Scientist: The target is a MafI family immunity protein: MINQRIYDFGRKFSGRLENSVIDGALNYIDYGESALAFEILCDHLLEHDVVLDSKEYDEIMELISHLGLDPERPPFIHLADLRI

The starting nanobody, numbered sequentially, is: EVQLVESGGGLVKPGGSLRLSCAASGFTLSSSQNFWFRQAPGKEREFVSAILKSGSTAYADSVKGRFTISRDNAKNSLYLQMNSLRAEDTAVYYCVTAVREGGPFIFYWGQGTLVTVSS

Computed backbone of the complex, before any changes:
Amino acid sequence: MINQRIYDFGRKFSGRLENSVIDGALNYIDYGESALAFEILCDHLLEHDVVLDSKEYDEIMELISHLGLDPERPPFIHLADLRI
Amino acid sequence: EVQLVESGGGLVKPGGSLRLSCAASGFTLSSSQNFWFRQAPGKEREFVSAILKSGSTAYADSVKGRFTISRDNAKNSLYLQMNSLRAEDTAVYYCVTAVREGGPFIFYWGQGTLVTVSS
């Protein structure tokens, strides 16, 4: 379930990120690296100045929690800068 | 002074079409990211569509295939062509531009234009 949530979330950025950039991050899920995939996706959001709506930001925060990641570490600490 | 002025809202029957316009002044639209957002009564504002500096476009799932965002750089104007309108598309539509210089985004919002889809 968590892997599908990460896939679905990353796919929402089609058109706002190049598909090759999205694929590059999401491919790590296939190798059992779901947390790494999510971290890389979030780093791409920052690198490419992707604007996040409140639903997208909330989903990021939920995925951070479910993956046991630290919201106070880069890239996560900087994602509030992208929020509309 | 940055200004965004929306127009083109109105009353339309289900299945109808409208074209929203947003005239920008005080900056160049193509140097920023441009958006349409909407807010239905009693609901949060929601993303509708984006056009990036590159011209790449993105859409909310609920509007894909029905709505088309475009930008006319010569007129410094943003558009939203809305086809196959449904009652759930009823909302105030906002033109939004976003700029970022290494920190939080700065967002500029228009005043909004009301779209009502009703029999």

All structures and binding effects here are computed rather than measured.

What does valine in place of the binder's Gln33 do?

Colleague: Gln33, in CDR1, hydrogen-bonds to the backbone of target Asp49. The substitution is predicted to be strongly deleterious, so the starting design remains the baseline. No reliable pose emerges. Valine's side chain cannot make that bond, which may matter in this sequence context.

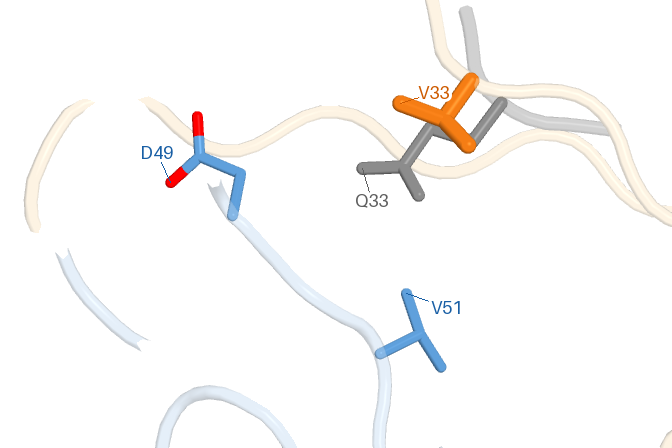
Valine (new, orange) in place of binder Gln33 (old, gray), with target Asp49 and Val51 (blue). Here and below, any dashes link polar atoms that lie close in one sampled model; a bond that most other predictions lack is treated as absent in the text.

Scientist: And lysine in place of binder Leu52?

Colleague: Leu52, in CDR2, rests against target Arg16. Predicted affinity falls, and leucine stays. The lysine only grazes target Arg16 and His48. Binder Phe47 gains contact with target Arg16, but binder Ser56 loses its hydrogen bond to target Gly15, and binder Phe105 leaves target Val50. A positive charge beside arginine may be unwelcome.

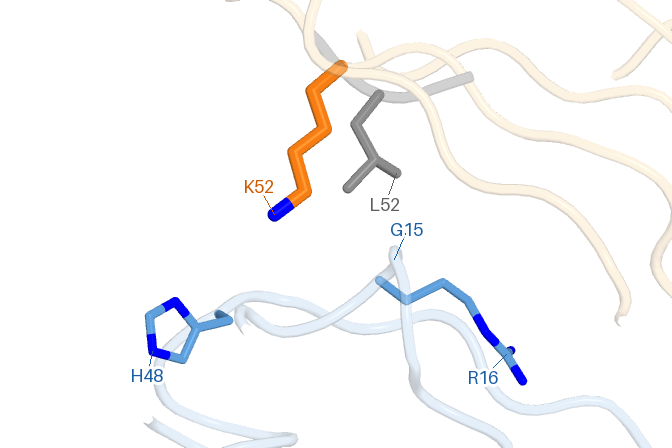
Lysine in place of binder Leu52, with target Gly15, Arg16 and His48.

Scientist: What about serine in place of binder Leu52, with asparagine in place of Ser56?

Colleague: These positions supply the packing on target Arg16 and the bond to target Gly15's backbone. The mutant is inferior by the score and is dropped. Ser52 has no lasting contact and Asn56 just brushes that glycine, so apparently neither interaction is replaced.

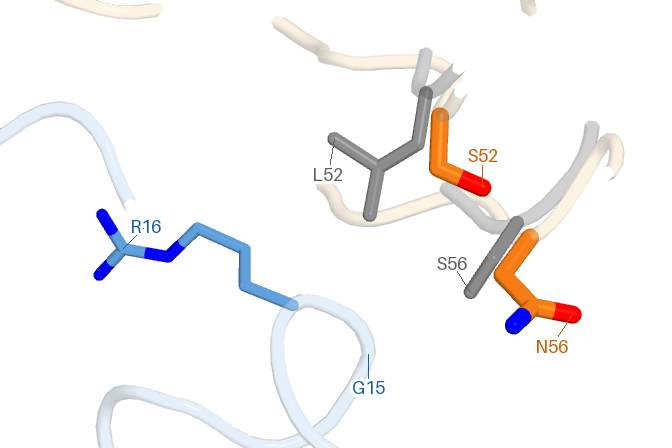
Serine and asparagine in place of binder Leu52 and Ser56, with target Gly15 and Arg16.

Scientist: In CDR3, how about isoleucine in place of Ala98 and tyrosine in place of Phe107?

Colleague: Ala98 skims target Val51, while Phe107 lies against target Val51, Arg83 and Ile84. The pair is computed to be highly unfavorable and is discarded. It has no dependable pose. Extra bulk or a hydroxyl might disturb this largely nonpolar contact, but the effects cannot be separated.

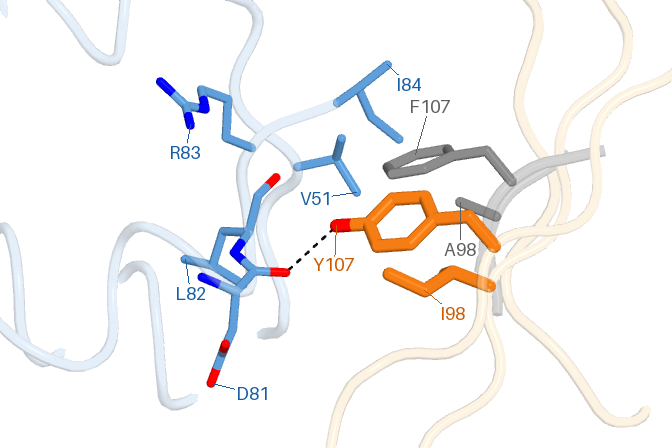
Isoleucine and tyrosine in place of binder Ala98 and Phe107, with target Val51, Arg83 and Ile84.

Scientist: Suppose the binder has lysine in place of Pro104 and glutamate in place of Phe107.

Colleague: Pro104, also in CDR3, sits on target Asp81, and Phe107 covers the patch around target Val51. This mutant is predicted to destabilize the complex greatly, so the baseline holds. Its placement is uncertain. A charge on a hydrophobic patch could be costly, as could losing proline's rigidity.

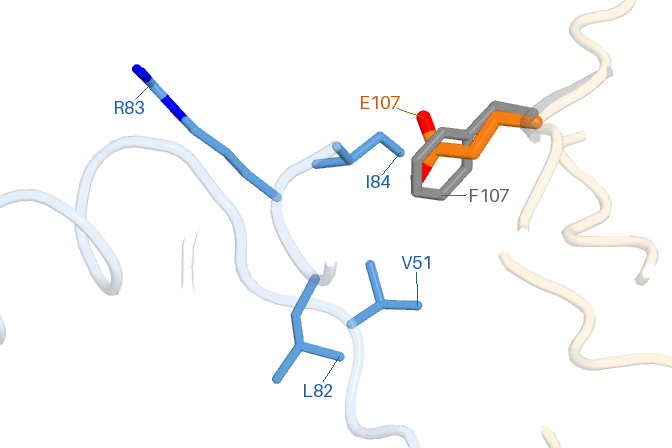
Glutamate in place of binder Phe107, overlaid on the baseline pose, with target Val51, Leu82, Arg83 and Ile84.

Scientist: What does asparagine in place of binder Ala58 do?

Colleague: Ala58, in CDR2, contacts target Gly15 and Arg16. The substitution is predicted to be beneficial and enters the baseline. Asn58 lies against target Arg16. A longer, polar side chain may suit this target loop, though the contacts show no clear reason for the gain.

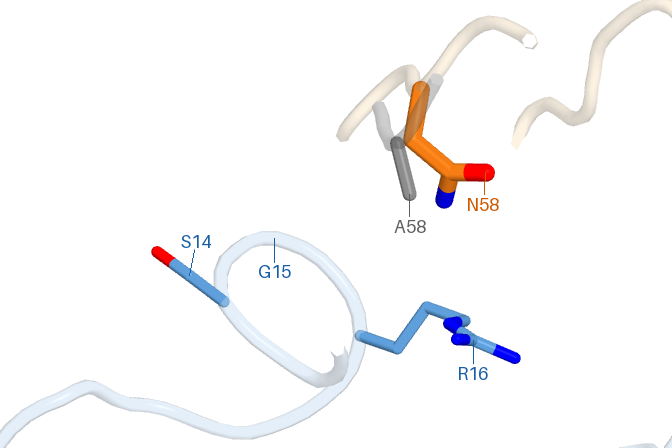
Asparagine in place of binder Ala58, with target Ser14, Gly15 and Arg16.

Scientist: And valine in place of binder Arg100, with asparagine in place of Pro104?

Colleague: Arg100, in CDR3, forms a salt bridge with target Asp49, hydrogen-bonds to target Leu46's backbone and leans on target Leu82. Pro104 meets target Asp81. Predicted affinity falls sharply, and neither substitution is kept. No convincing pose remains, perhaps because of the lost charge, a looser loop, or both.

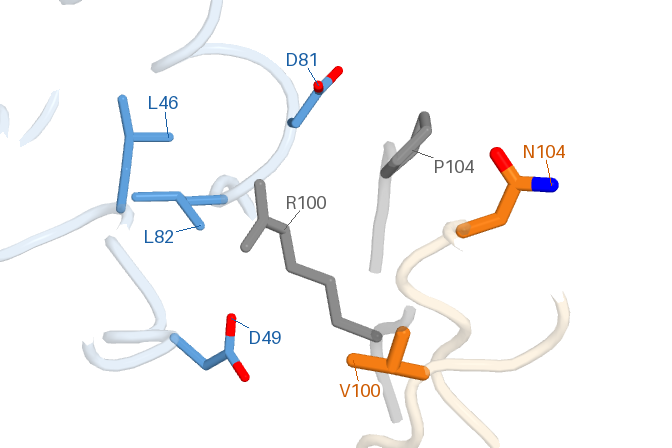
Valine and asparagine in place of binder Arg100 and Pro104, overlaid on the baseline pose, with target Leu46, Asp49, Asp81 and Leu82.

Scientist: What about asparagine in place of binder Leu52, with leucine in place of Ser56?

Colleague: In this baseline, both only graze target Gly15, and Leu52 also brushes target Arg16. The mutant is superior by the score and becomes the baseline. Asn52 hydrogen-bonds to the backbone of target Arg16, and Leu56 spreads across target Gly15, Arg16, Leu17 and Glu18. Binder Lys53 gains a salt bridge to target Asp49, and binder Asn58 reaches target Gly15. Together, the substitutions seem to seat CDR2 more closely.

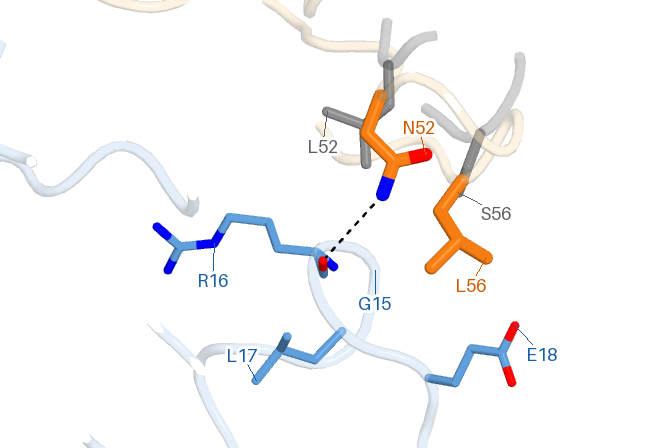
Asparagine and leucine in place of binder Leu52 and Ser56, with target Gly15 through Glu18.

Scientist: How does serine in place of binder Glu101 fare?

Colleague: This CDR3 glutamate has no persistent target contact. The substitution is predicted to be neutral and is not adopted. Serine makes none either, which probably explains the indifference.

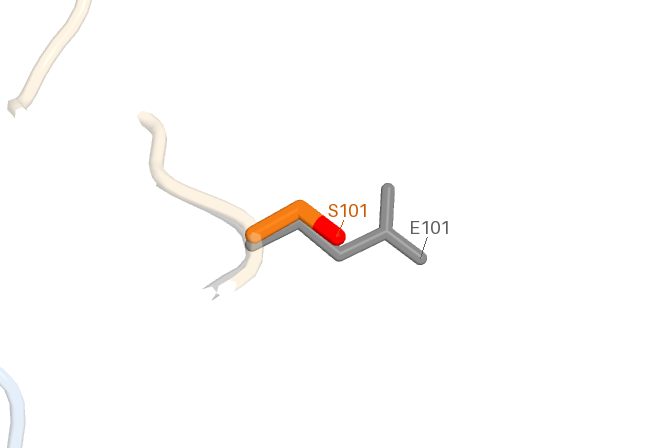
Serine in place of binder Glu101, with no target residue close enough to draw.

Scientist: And tyrosine in place of binder Ser32?

Colleague: Ser32, in CDR1, does not steadily engage the target. Predicted affinity is about unchanged, and serine stays. Even the large ring finds no regular partner, suggesting that this position lies outside the interface.

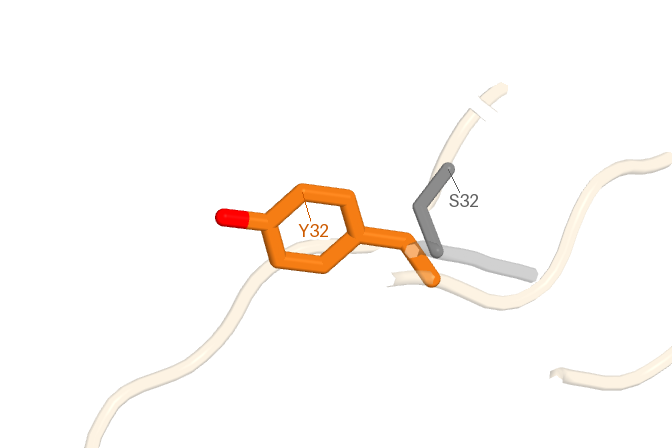
Tyrosine in place of binder Ser32, with no target residue near enough to show.

Scientist: What happens with alanine back in place of binder Asn58?

Colleague: Asn58 now lies against target Gly15 and Arg16. The reversal is predicted to be strongly deleterious, so asparagine remains. Alanine scarcely reaches either residue and is probably too short for CDR2 as it now sits.

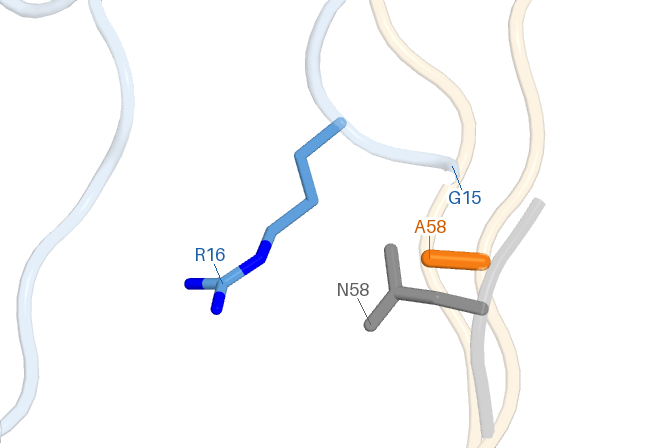
Alanine in place of binder Asn58, with target Gly15 and Arg16.

Scientist: What about asparagine in place of binder Arg100?

Colleague: The arginine bonds to target Leu46's backbone and contacts target Leu82 and Asp49, pairing with the latter's charge. This substitution is computed to be very unfavorable and is rejected. No trustworthy pose results. Asparagine presumably lacks the necessary reach and charge, and here the loss traces to this position alone.

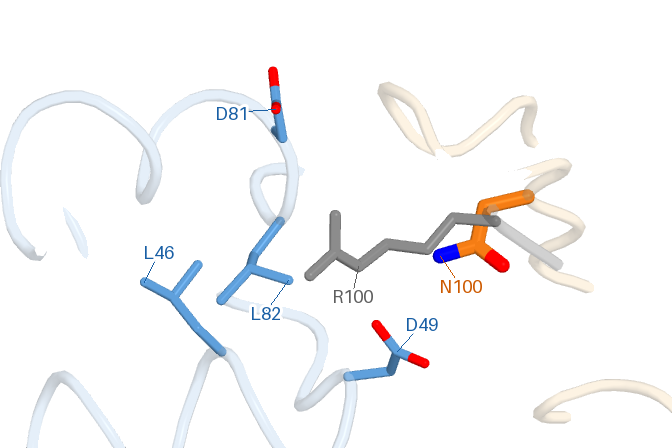
Asparagine in place of binder Arg100, with target Leu46, Asp49, Asp81 and Leu82.

Scientist: And serines in place of binder Leu56 and Asn58?

Colleague: Between them, those residues cover target Gly15 through Glu18. The mutant is far inferior by the score, leaving the baseline intact. Ser56 has no stable contact, and Ser58 only skims target Arg16. Framework Trp109 gains contact with target Ile84, but binder Lys53 loses its salt bridge, and binder Arg100 loses its bond to target Leu46 and its packing against target Asp49. Shrinking both side chains may loosen the neighboring interface.

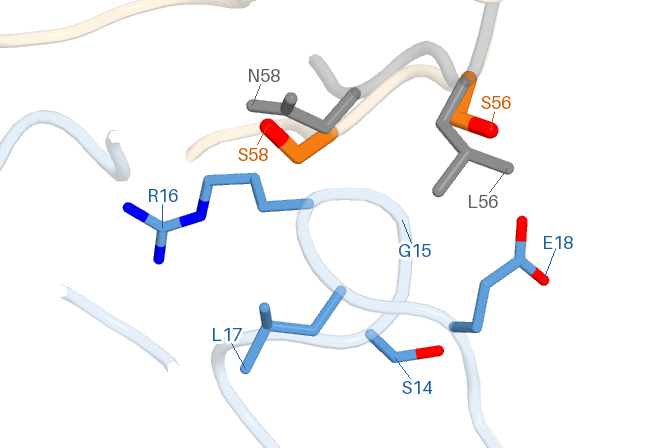
Serines in place of binder Leu56 and Asn58, with target Ser14 through Glu18.

Scientist: Suppose the binder has valine in place of Asn52 and asparagine in place of Gly103.

Colleague: Asn52 bonds to target Arg16's backbone, while Gly103, in CDR3, brushes target Asp81. Predicted affinity falls steeply, and both substitutions are dropped. Val52 rests on target Arg16 without that bond, and Asn103 has no consistent partner. Binder Arg100 loses its hold on target Leu46 and Leu82, and binder Phe105 on target Val50. The missing bond or the loss of glycine's flexibility could be responsible.

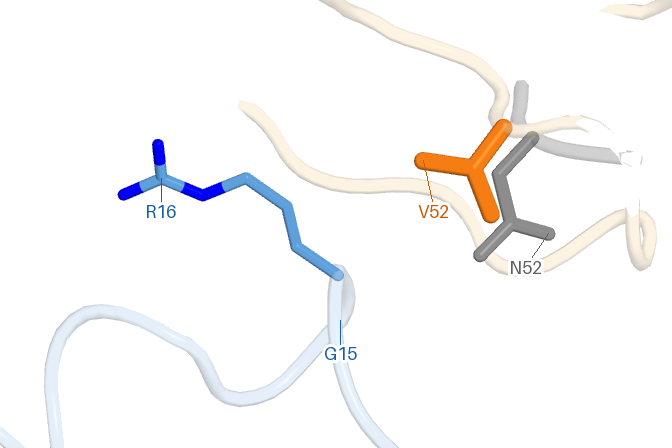
Valine in place of binder Asn52, with target Gly15 and Arg16.

Scientist: What about valine in place of binder Gln33, with glycine in place of Ala98?

Colleague: Gln33 bonds to target Asp49's backbone, and Ala98 lightly touches target Val51. The pair is predicted to stabilize the complex and joins the baseline. Val33 settles against target Val51, while Gly98 has no lasting contact. Glycine may make room for the branched valine, which fares so poorly alone in the starting design. However, CDR2 also differs now, so glycine cannot be given the credit with certainty.

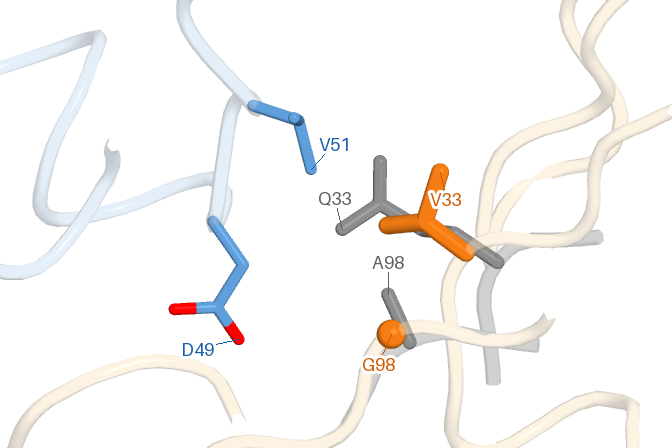
Valine and glycine in place of binder Gln33 and Ala98, with target Asp49 and Val51.

Scientist: And histidine in place of binder Pro104?

Colleague: Pro104 still rests on target Asp81. The substitution is predicted to be severely deleterious, and proline stays. The mutant cannot be placed reliably. Proline may shape CDR3 so that neighboring Phe105 meets the target, consistent with the poor showing of every mutant that replaces it.

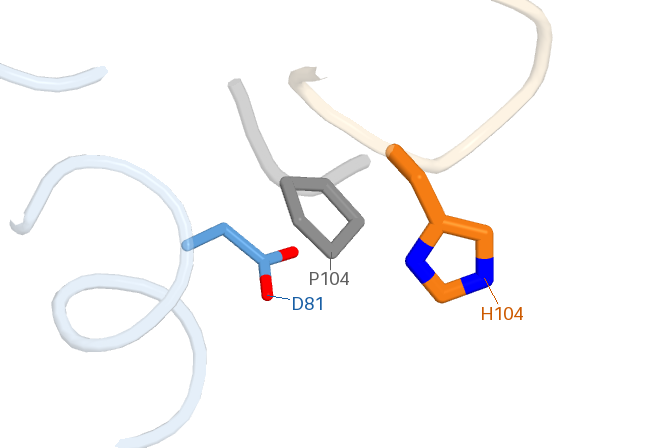
Histidine in place of binder Pro104, with target Asp81.

Scientist: Which design is best overall?

Colleague: The one carrying Val33, Asn52, Leu56, Asn58 and Gly98: EVQLVESGGGLVKPGGSLRLSCAASGFTLSSSVNFWFRQAPGKEREFVSAINKSGLTNYADSVKGRFTISRDNAKNSLYLQMNSLRAEDTAVYYCVTGVREGGPFIFYWGQGTLVTVSS

It is far superior to the start by the score, and its interface is confidently predicted.

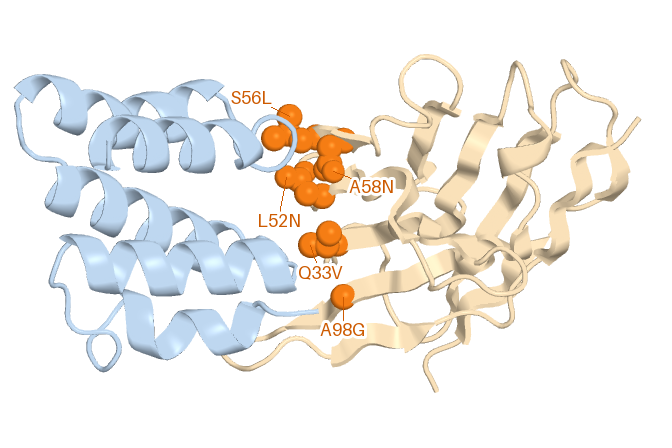
The final complex, with the target pale blue, the binder pale orange and side chains that differ from the start as orange spheres.

Scientist: So what does this target want from a binder?

Colleague: The predictions favor nonpolar cover for target Val51, supplied by binder Val33, Phe35, Phe105 and Phe107, with binder Phe37 and Phe107 against target Ile84. Val33 is supported only alongside Gly98 and the revised CDR2. Binder Phe35, Phe37 and Phe105 are never varied, so their roles rest on modelled contacts.

In CDR3, the predictions favor long, positive Arg100 reaching target Asp49 and Leu46, and rigid Pro104 beside Phe105, whose backbone bonds to that of target Asp81. In CDR2, they favor Leu56 lying across the target's Gly15 to Glu18 loop, with the amides of binder Asn52 and Asn58 bonding to that loop's backbone and binder Lys53 pairing with target Asp49.

On the binder, they argue against lysine at 52, shrinking 58 alone or with 56, and replacing Arg100 or Pro104. More polar residues at 107 also look unfavorable, though only double mutants suggest so, and the substitutions at 32 and 101 offer no predicted gain.